Shaping a nanobody against a DUF4440 domain-containing protein

A surface that mixes greasy side chains with charges of both signs poses a chemical problem: a binder must cover the nonpolar parts without stranding polar groups away from water. This site on a DUF4440 domain-containing protein from Candidatus Pelagibacterales is such a surface, built from strands, loops and a helix. Every structure and outcome here reflects a prediction model's view of the interface, and none is a laboratory measurement.

Target sequence: MSILEKLNKAIMEKDGAAAGELVHDDYKMFSHLKGEYVHMGKAGMVEAVSKGMMSPAKYRILFENDEIGFDHAYVTYQDGNTEALMCCWKFKDGKIIEVETGATKIPK

Starting nanobody: QVQLVETGGGLVQPGGSLRLSCTASGFTVDLAYMTWYRQAPGKQRELVAVIMVVPSTTNYTDSVRGRFTISRDNTKNMVYLQMNSLKPEDTAVYYCNVLGDSSWGQGTQVTVSS

Computed backbone of the complex, before any changes:
């Protein structure tokens, strides 16, 4: 399984520990909408996964190599809102070191 | 330097309402996954609510869903927790934080008692 396949599995299973093993200690999130880095590191990502804050559906990898990956999913959040989410992931030393996220809100 | 200060706690009767405030400095709340946690005596601290950046949406633990509302005011760099229909089991010290951060402020005490 690729790193993005393992990550999606961890998210679906709410396995924060498994997600944490895939993520570099210097992990950063860049907001496409805000054009800035979000104040959220590895510990925040692990907690979000453990708490089941996201439920991905129809997951697909658009592209992945050793340096960069692109994926897409329809993500439902605990409040019932759903977005079409495309992410750009960067890898370092076989771990996720950065994500940039872009999303389109799906009307209810 | 990141600082978070919680205010707005107090004593309230069952069915009452309170609004908690969190004043942030050293970062903008618009660029952080902001949370409210609570800790009752003898219990572990638990996540109550989160307001996300990506997407800009909110999540709640089941016991408060429909009663509590997290929000933010980016111009004042503040986060709020509106607590309605309060119950005795909501009694706790409430903490504001960034998701995943292990540094905790003093919190603000909420006591729901008749």
């Amino acid at each position: 399984m690729s790193i993005l396949e393992k990550l999606n599995k961890a998210i679906m299973e709410k396995d924060g520990a498994a997600a944490g093993e895939l993520v570099h200690d210097d992990y950063k999130m860049f907001s496409h909408l805000k054009g800035e880095y979000v104040h959220m590191g590895k510990a925040g990502m692990v907690e979000a996964v453990s708490k089941g804050m996201m439920s991905p559906a129809k997951y697909r990898i658009l592209f992945e190599n050793d340096e960069i990956g692109f994926d897409h999913a329809y993500v439902t959040y605990q409040d019932g809102n759903t977005e079409a989410l495309m992410c750009c992931w960067k890898f370092k030393d076989g771990k996720i070191i950065e994500v940039e996220t872009g999303a389109t809100k799906i009307p209810k | 330097q990141v600082q978070l200060v919680e205010t707005g706690g107090g004593l309230v009767q069952p069915g009452g309402s309170l609004r908690l405030s969190c004043t942030a400095s050293g970062f903008t709340v618009d660029l952080a996954y902001m949370t409210w946690y609570r800790q009752a005596p003898g219990k572990q601290r638990e996540l109550v609510a989160v307001i996300m950046v990506v997407p800009s949406t909110t999540n709640y633990t089941d016991s408060v869903r429909g009663r509590f509302t997290i929000s933010r005011d980016n111009t004042k760099n503040m986060v709020y927790l509106q607590m309605n229909s309060l119950k005795p089991e909501d009694t706790a010290v409430y903490y504001c934080n960034v998701l995943g951060d292990s540094s905790w402020g003093q919190g603000t005490q909420v006591t729901v008692s008749s």

Residues are numbered sequentially along each chain, without an antibody numbering scheme. Initially, the binder's CDR1 loop lies along target K34 to M40, CDR2 reaches target Y77 and its neighbours, and CDR3 meets the helix bearing target E47. Each variant is made from, and compared with, the best design so far, called the reference.

The first variant, L99H+G100M in CDR3, ranks far worse. In the reference, binder L99 rests against target G44, E47, A48 and M53, while the backbone of G100 hydrogen-bonds to target E47. The variant has no reliable docked position. A polar ring may suit this patch poorly, or methionine may not fit where glycine does.

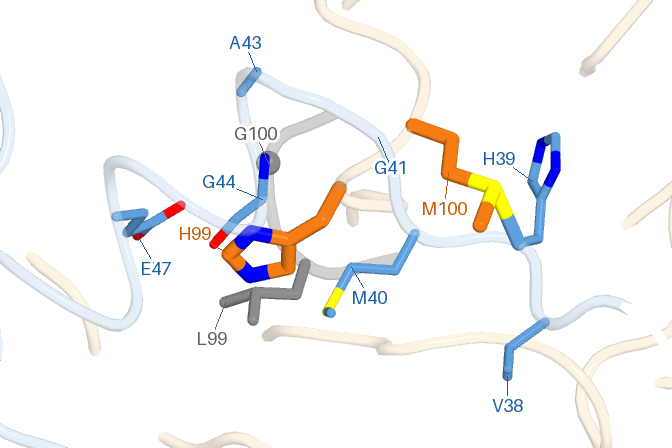
L99H+G100M near target G44 and E47, with old side chains gray, new ones orange and target residues blue. Here and below, any dashes link polar atoms that lie close in one sampled model; the description keeps to bonds found in a majority of the models.

D30K+Y33D, in CDR1, is a far poorer predicted binder. Binder D30 normally forms a salt bridge with target K34, and Y33 covers target M29, V38 and M40. The model cannot place the variant with confidence. Either replacement could be responsible, since one sets lysine against lysine and the other brings a charge to a greasy patch.

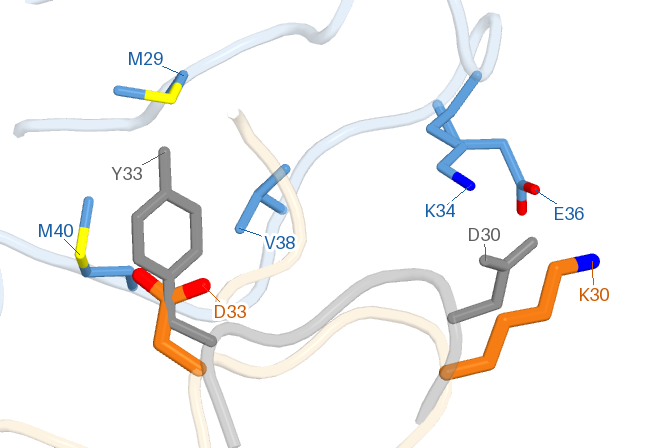
D30K+Y33D with target M29, K34, V38 and M40.

Y33H+P55F, spanning CDR1 and CDR2, ranks better. The smaller H33 keeps only target M40 of the tyrosine's partners. Binder P55 lay against target Y77 and E83, whereas F55 reaches E83 and K105, whose long side chains offer carbon surface to a ring. Binder V54 now meets target Y77, and the T58 backbone hydrogen-bonds to target D79. Better seating of CDR2 may explain the gain, though neither replacement is tested alone. Both enter the reference.

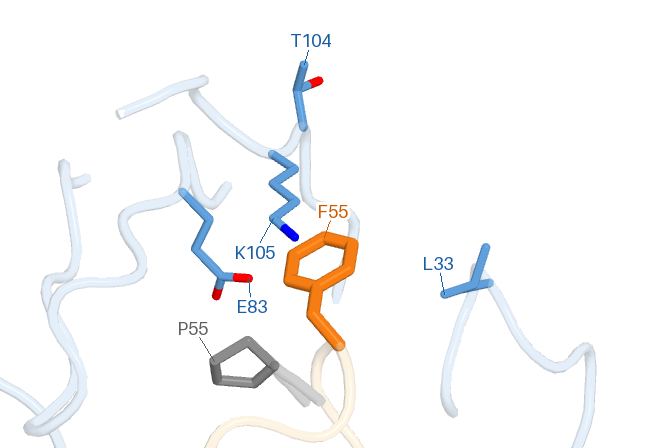
P55F near target E83 and K105, with the old binder laid onto the new pose.

T28N+T57M is predicted to bind more weakly. Binder position 28, in CDR1, has no lasting target contact either way. In CDR2, T57 touches target Y77 and hydrogen-bonds to D79. Methionine lies against target Y77, D79 and N81 but loses that bond, and binder F55 shifts from target E83 to L33. Extra packing seems a poor exchange for the hydroxyl.

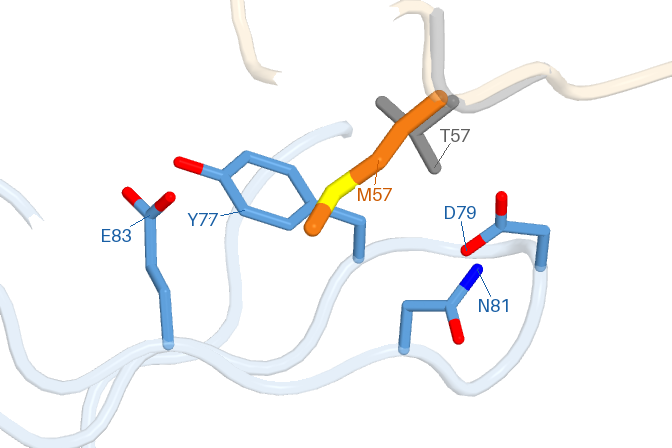
T57M with target Y77, D79 and N81.

S56N+T57M, both in CDR2, ranks far worse. Neither serine nor asparagine at binder position 56 engages the target steadily. M57 again gives up the bond to target D79, although binder T58 makes one. Binder M52, V54 and F55 lose target M53, Y77 and E83 respectively, and F55 picks up L33, suggesting a disturbance across the loop.

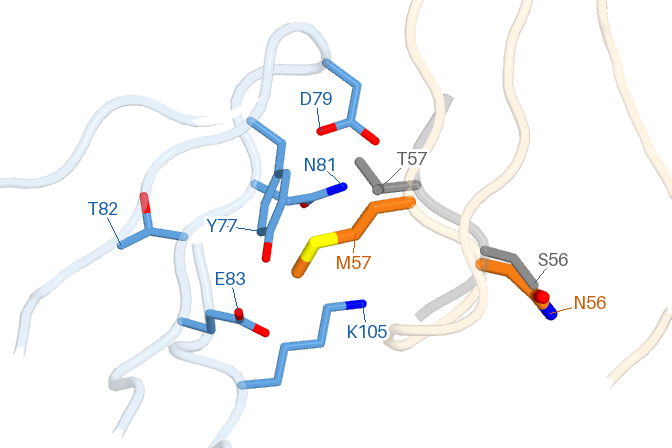
S56N+T57M with target Y77, D79 and N81.

Another CDR2 pair, V54I+T57M, is a much poorer predicted binder. Binder V54 sits against target Y77, but the longer isoleucine only grazes target E83 and T101. M57 touches target Y77 and N81 without bonding to D79, binder M52 loses target M53, and F55 again trades target E83 for L33. That recurring shift points to the methionine, with isoleucine perhaps adding to the cost.

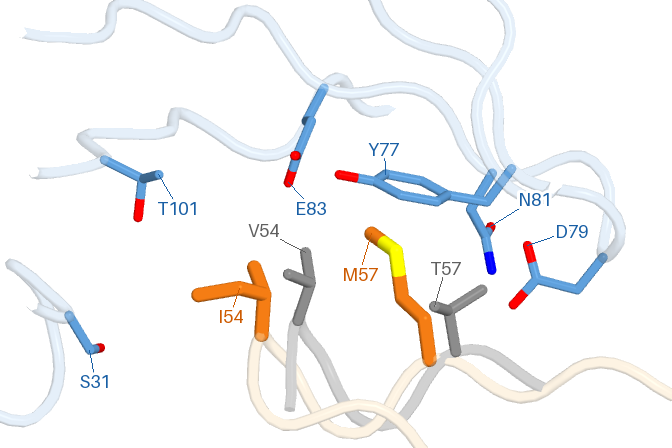
V54I+T57M with target Y77, D79, E83 and T101.

S56N+S102K ranks about the same as the reference, which stays in place. These binder positions, in CDR2 and CDR3, make no consistent target contact before or after. The apparent tolerance of N56 strengthens the suspicion that M57 drove the loss in their shared variant.

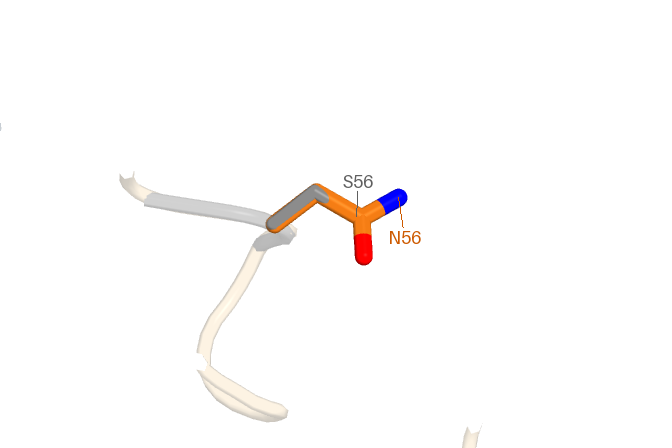
S56N, with no target residue close enough to be drawn.

F55V+T58D, in CDR2, is predicted to bind far more weakly. Binder V55 touches target Y77 and E83, much as proline did, and lacks phenylalanine's reach to K105. D58 retains the backbone bond to target D79 but brings a second negative charge close to it. Lost packing and repulsion could both contribute.

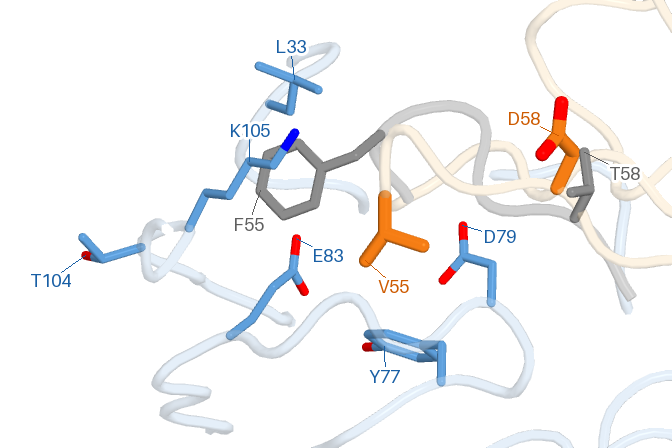
F55V+T58D with target Y77, D79, E83 and K105.

L99I+G100M, in CDR3, ranks far worse. No dependable pose emerges to preserve the helix contacts of binder L99 or the G100 bond to target E47. Isoleucine keeps leucine's greasy character, so suspicion falls on the methionine shared with the first variant, although isoleucine's different branching could also matter.

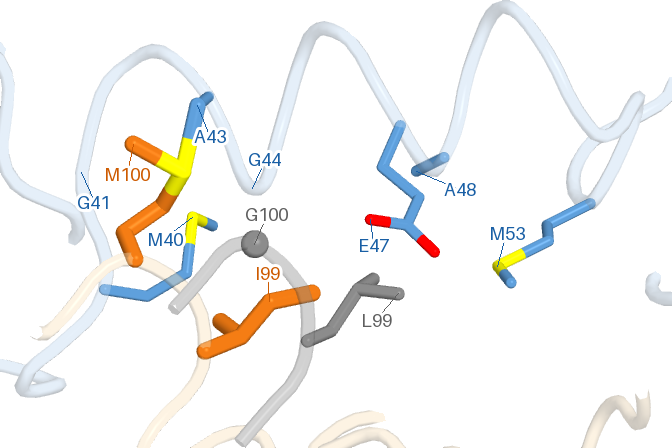
L99I+G100M with target G44, E47, A48 and M53.

F27W+G100K, in CDR1 and CDR3, is a far poorer predicted binder. In the reference, binder F27 leans on target H39, but the variant's placement is too uncertain to assign contacts. Lysine might be expected to pair with target E47, yet any side chain at position 100 may obstruct the backbone's close approach. The larger tryptophan could also be at fault.

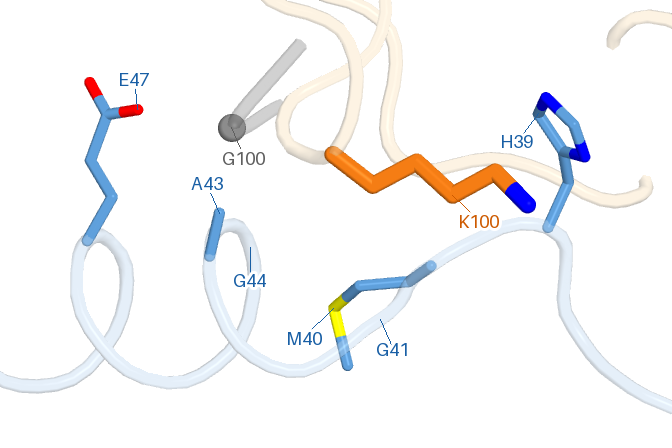
G100K near target G44 and E47, with the variant laid onto the earlier design's pose.

F55L+G100Y, in CDR2 and CDR3, ranks far worse. Leucine removes the binder's ring from target E83 and K105, tyrosine adds one beside target E47, and again the docking is unreliable. Nonpolar, charged and aromatic replacements of G100 share this result. Each has a companion replacement, but the simplest inference is that glycine's small size or backbone freedom matters.

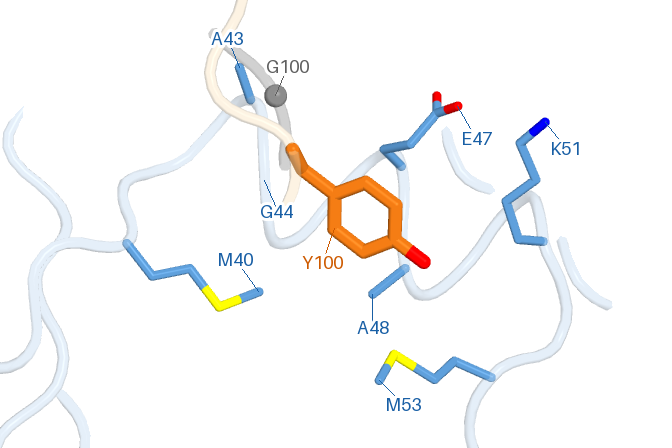
G100Y with target G44, E47, A48 and K51.

L31F+V98I is a poorer predicted binder. In CDR1, binder F31 keeps leucine's contacts with target K34 and E36 and its backbone bond to H39. In CDR3, I98 rests against target H39, which valine only brushed. The contacts do not explain the decline.

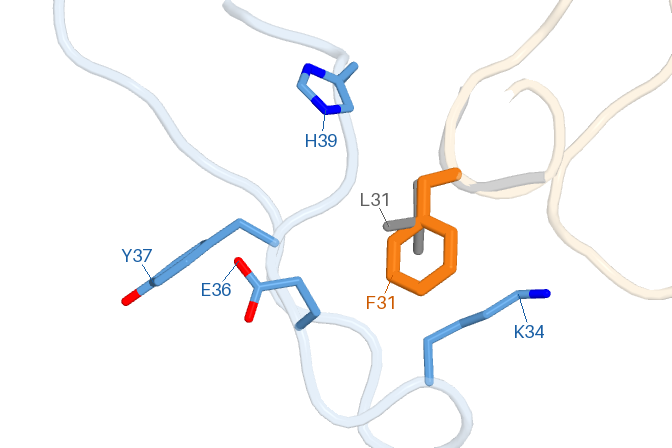
L31F with target K34, E36 and H39.

T28N+T57S is predicted to bind more tightly. Binder N28 now just reaches target H39. S57 keeps threonine's contact with target Y77 and its hydrogen bond to D79, and adds a bond to N81, perhaps because the hydroxyl turns more freely without a neighbouring methyl. This variant differs from T28N+T57M only at position 57, so serine is favored over methionine there. Both replacements are carried forward.

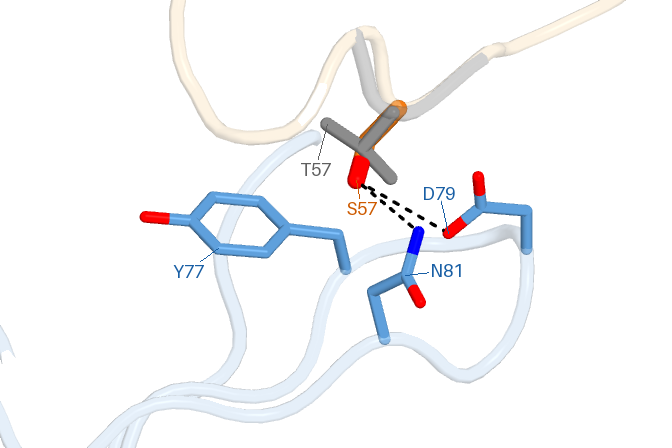
T57S with target Y77, D79 and N81.

F27L+F55W ranks better. In CDR1, binder L27 maintains phenylalanine's contact with target H39, and A32 joins it there. In CDR2, F55 was touching target N81, E83 and K105. W55 lies against target L33 and K105 and hydrogen-bonds to E83, which tryptophan's ring NH makes possible. That blend of broad surface and polarity plausibly helps, though L27 may share the credit. This becomes the reference.

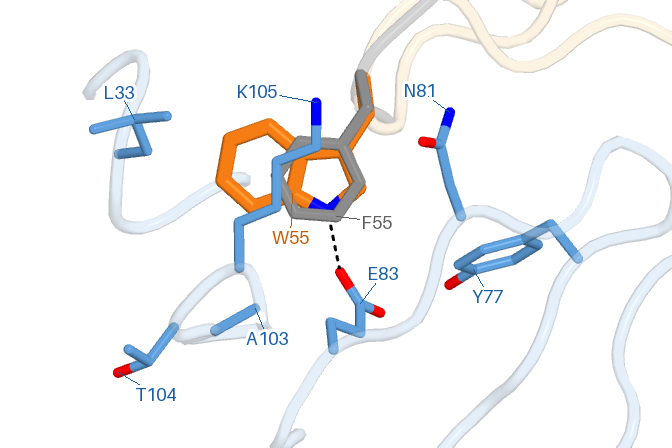
F55W with target L33, E83 and K105.

L31R+A32S, in CDR1, is predicted to bind much more weakly. Binder R31 keeps the backbone bond to target H39 and gains a salt bridge with E36, but loses leucine's packing on K34. S32 hardly touches target H39, binder L27 loses it too, and the bridge from binder D30 to target K34 disappears. The new ion pair apparently cannot repay the disruption around it.

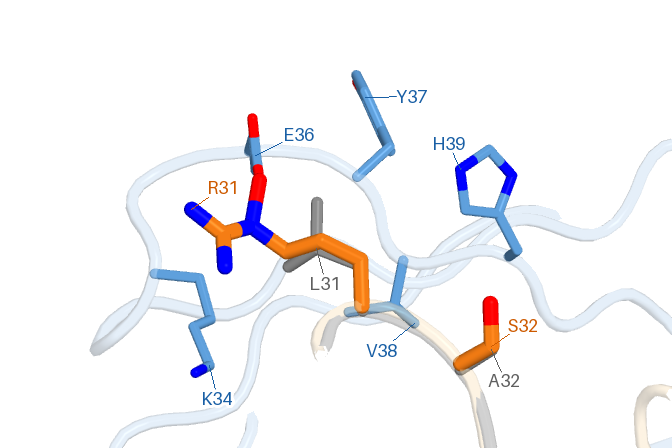
L31R+A32S with target K34, E36 and H39.

T58I+L99F ranks far worse. In CDR2, binder I58 preserves the backbone bond to target D79. In CDR3, F99 keeps target E47, A48 and M53 but loses G44. Binder G100 and framework Y37 both lose their bonds to target E47, and framework L47 leaves target K51. The larger ring may push the helix away, although I58 cannot be cleared.

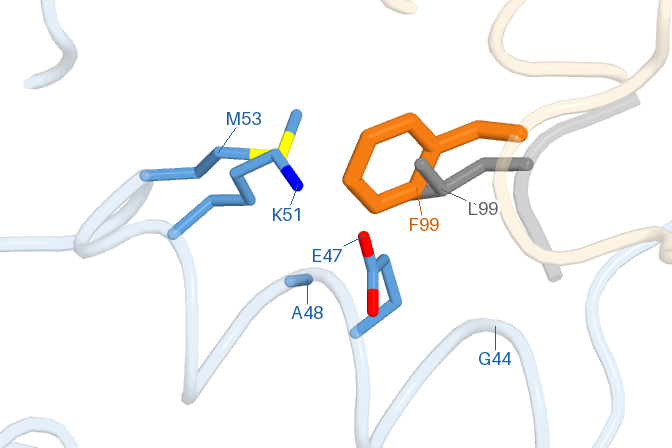
L99F with target G44, E47, A48, K51 and M53.

The best design overall carries F27L+T28N+Y33H+F55W+T57S. It ranks far better than the start, with a confidently predicted interface in which the binder's N28 backbone also hydrogen-bonds to target H39.

Final nanobody: QVQLVETGGGLVQPGGSLRLSCTASGLNVDLAHMTWYRQAPGKQRELVAVIMVVWSSTNYTDSVRGRFTISRDNTKNMVYLQMNSLKPEDTAVYYCNVLGDSSWGQGTQVTVSS

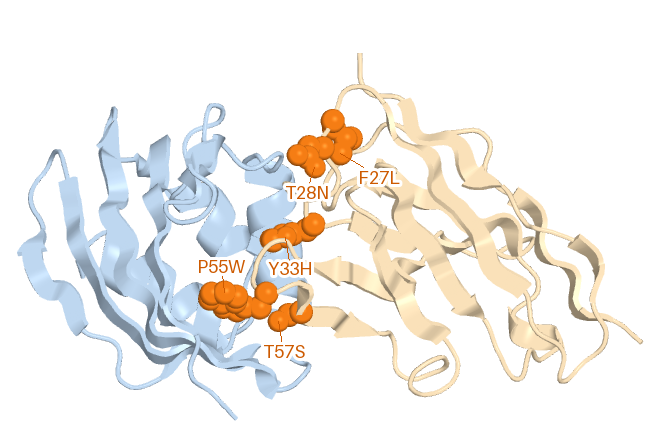
The final complex, with the target pale blue, the binder pale orange and side chains that differ from the start as orange spheres.

Because replacements come in pairs, individual preferences remain inferences. At the target helix, the predictions favor leucine at binder position 99 and glycine at 100, with framework Y37 helping to hold target E47. In CDR1 they favor acidic D30 opposite target K34, leucine at 31 with its backbone bonded to target H39, and modest nonpolar side chains at 27 and 32. Histidine at 33 is accommodated beside target M40.

In CDR2, the predictions favor valine at 54 against target Y77, a large aromatic at 55, ideally one able to donate a hydrogen bond to target E83, and a small hydroxyl at 57 for target D79 and N81. They disfavor designs that put a side chain at binder position 100, enlarge 31 or 99, place methionine at 57, or set like charges against target K34 or D79.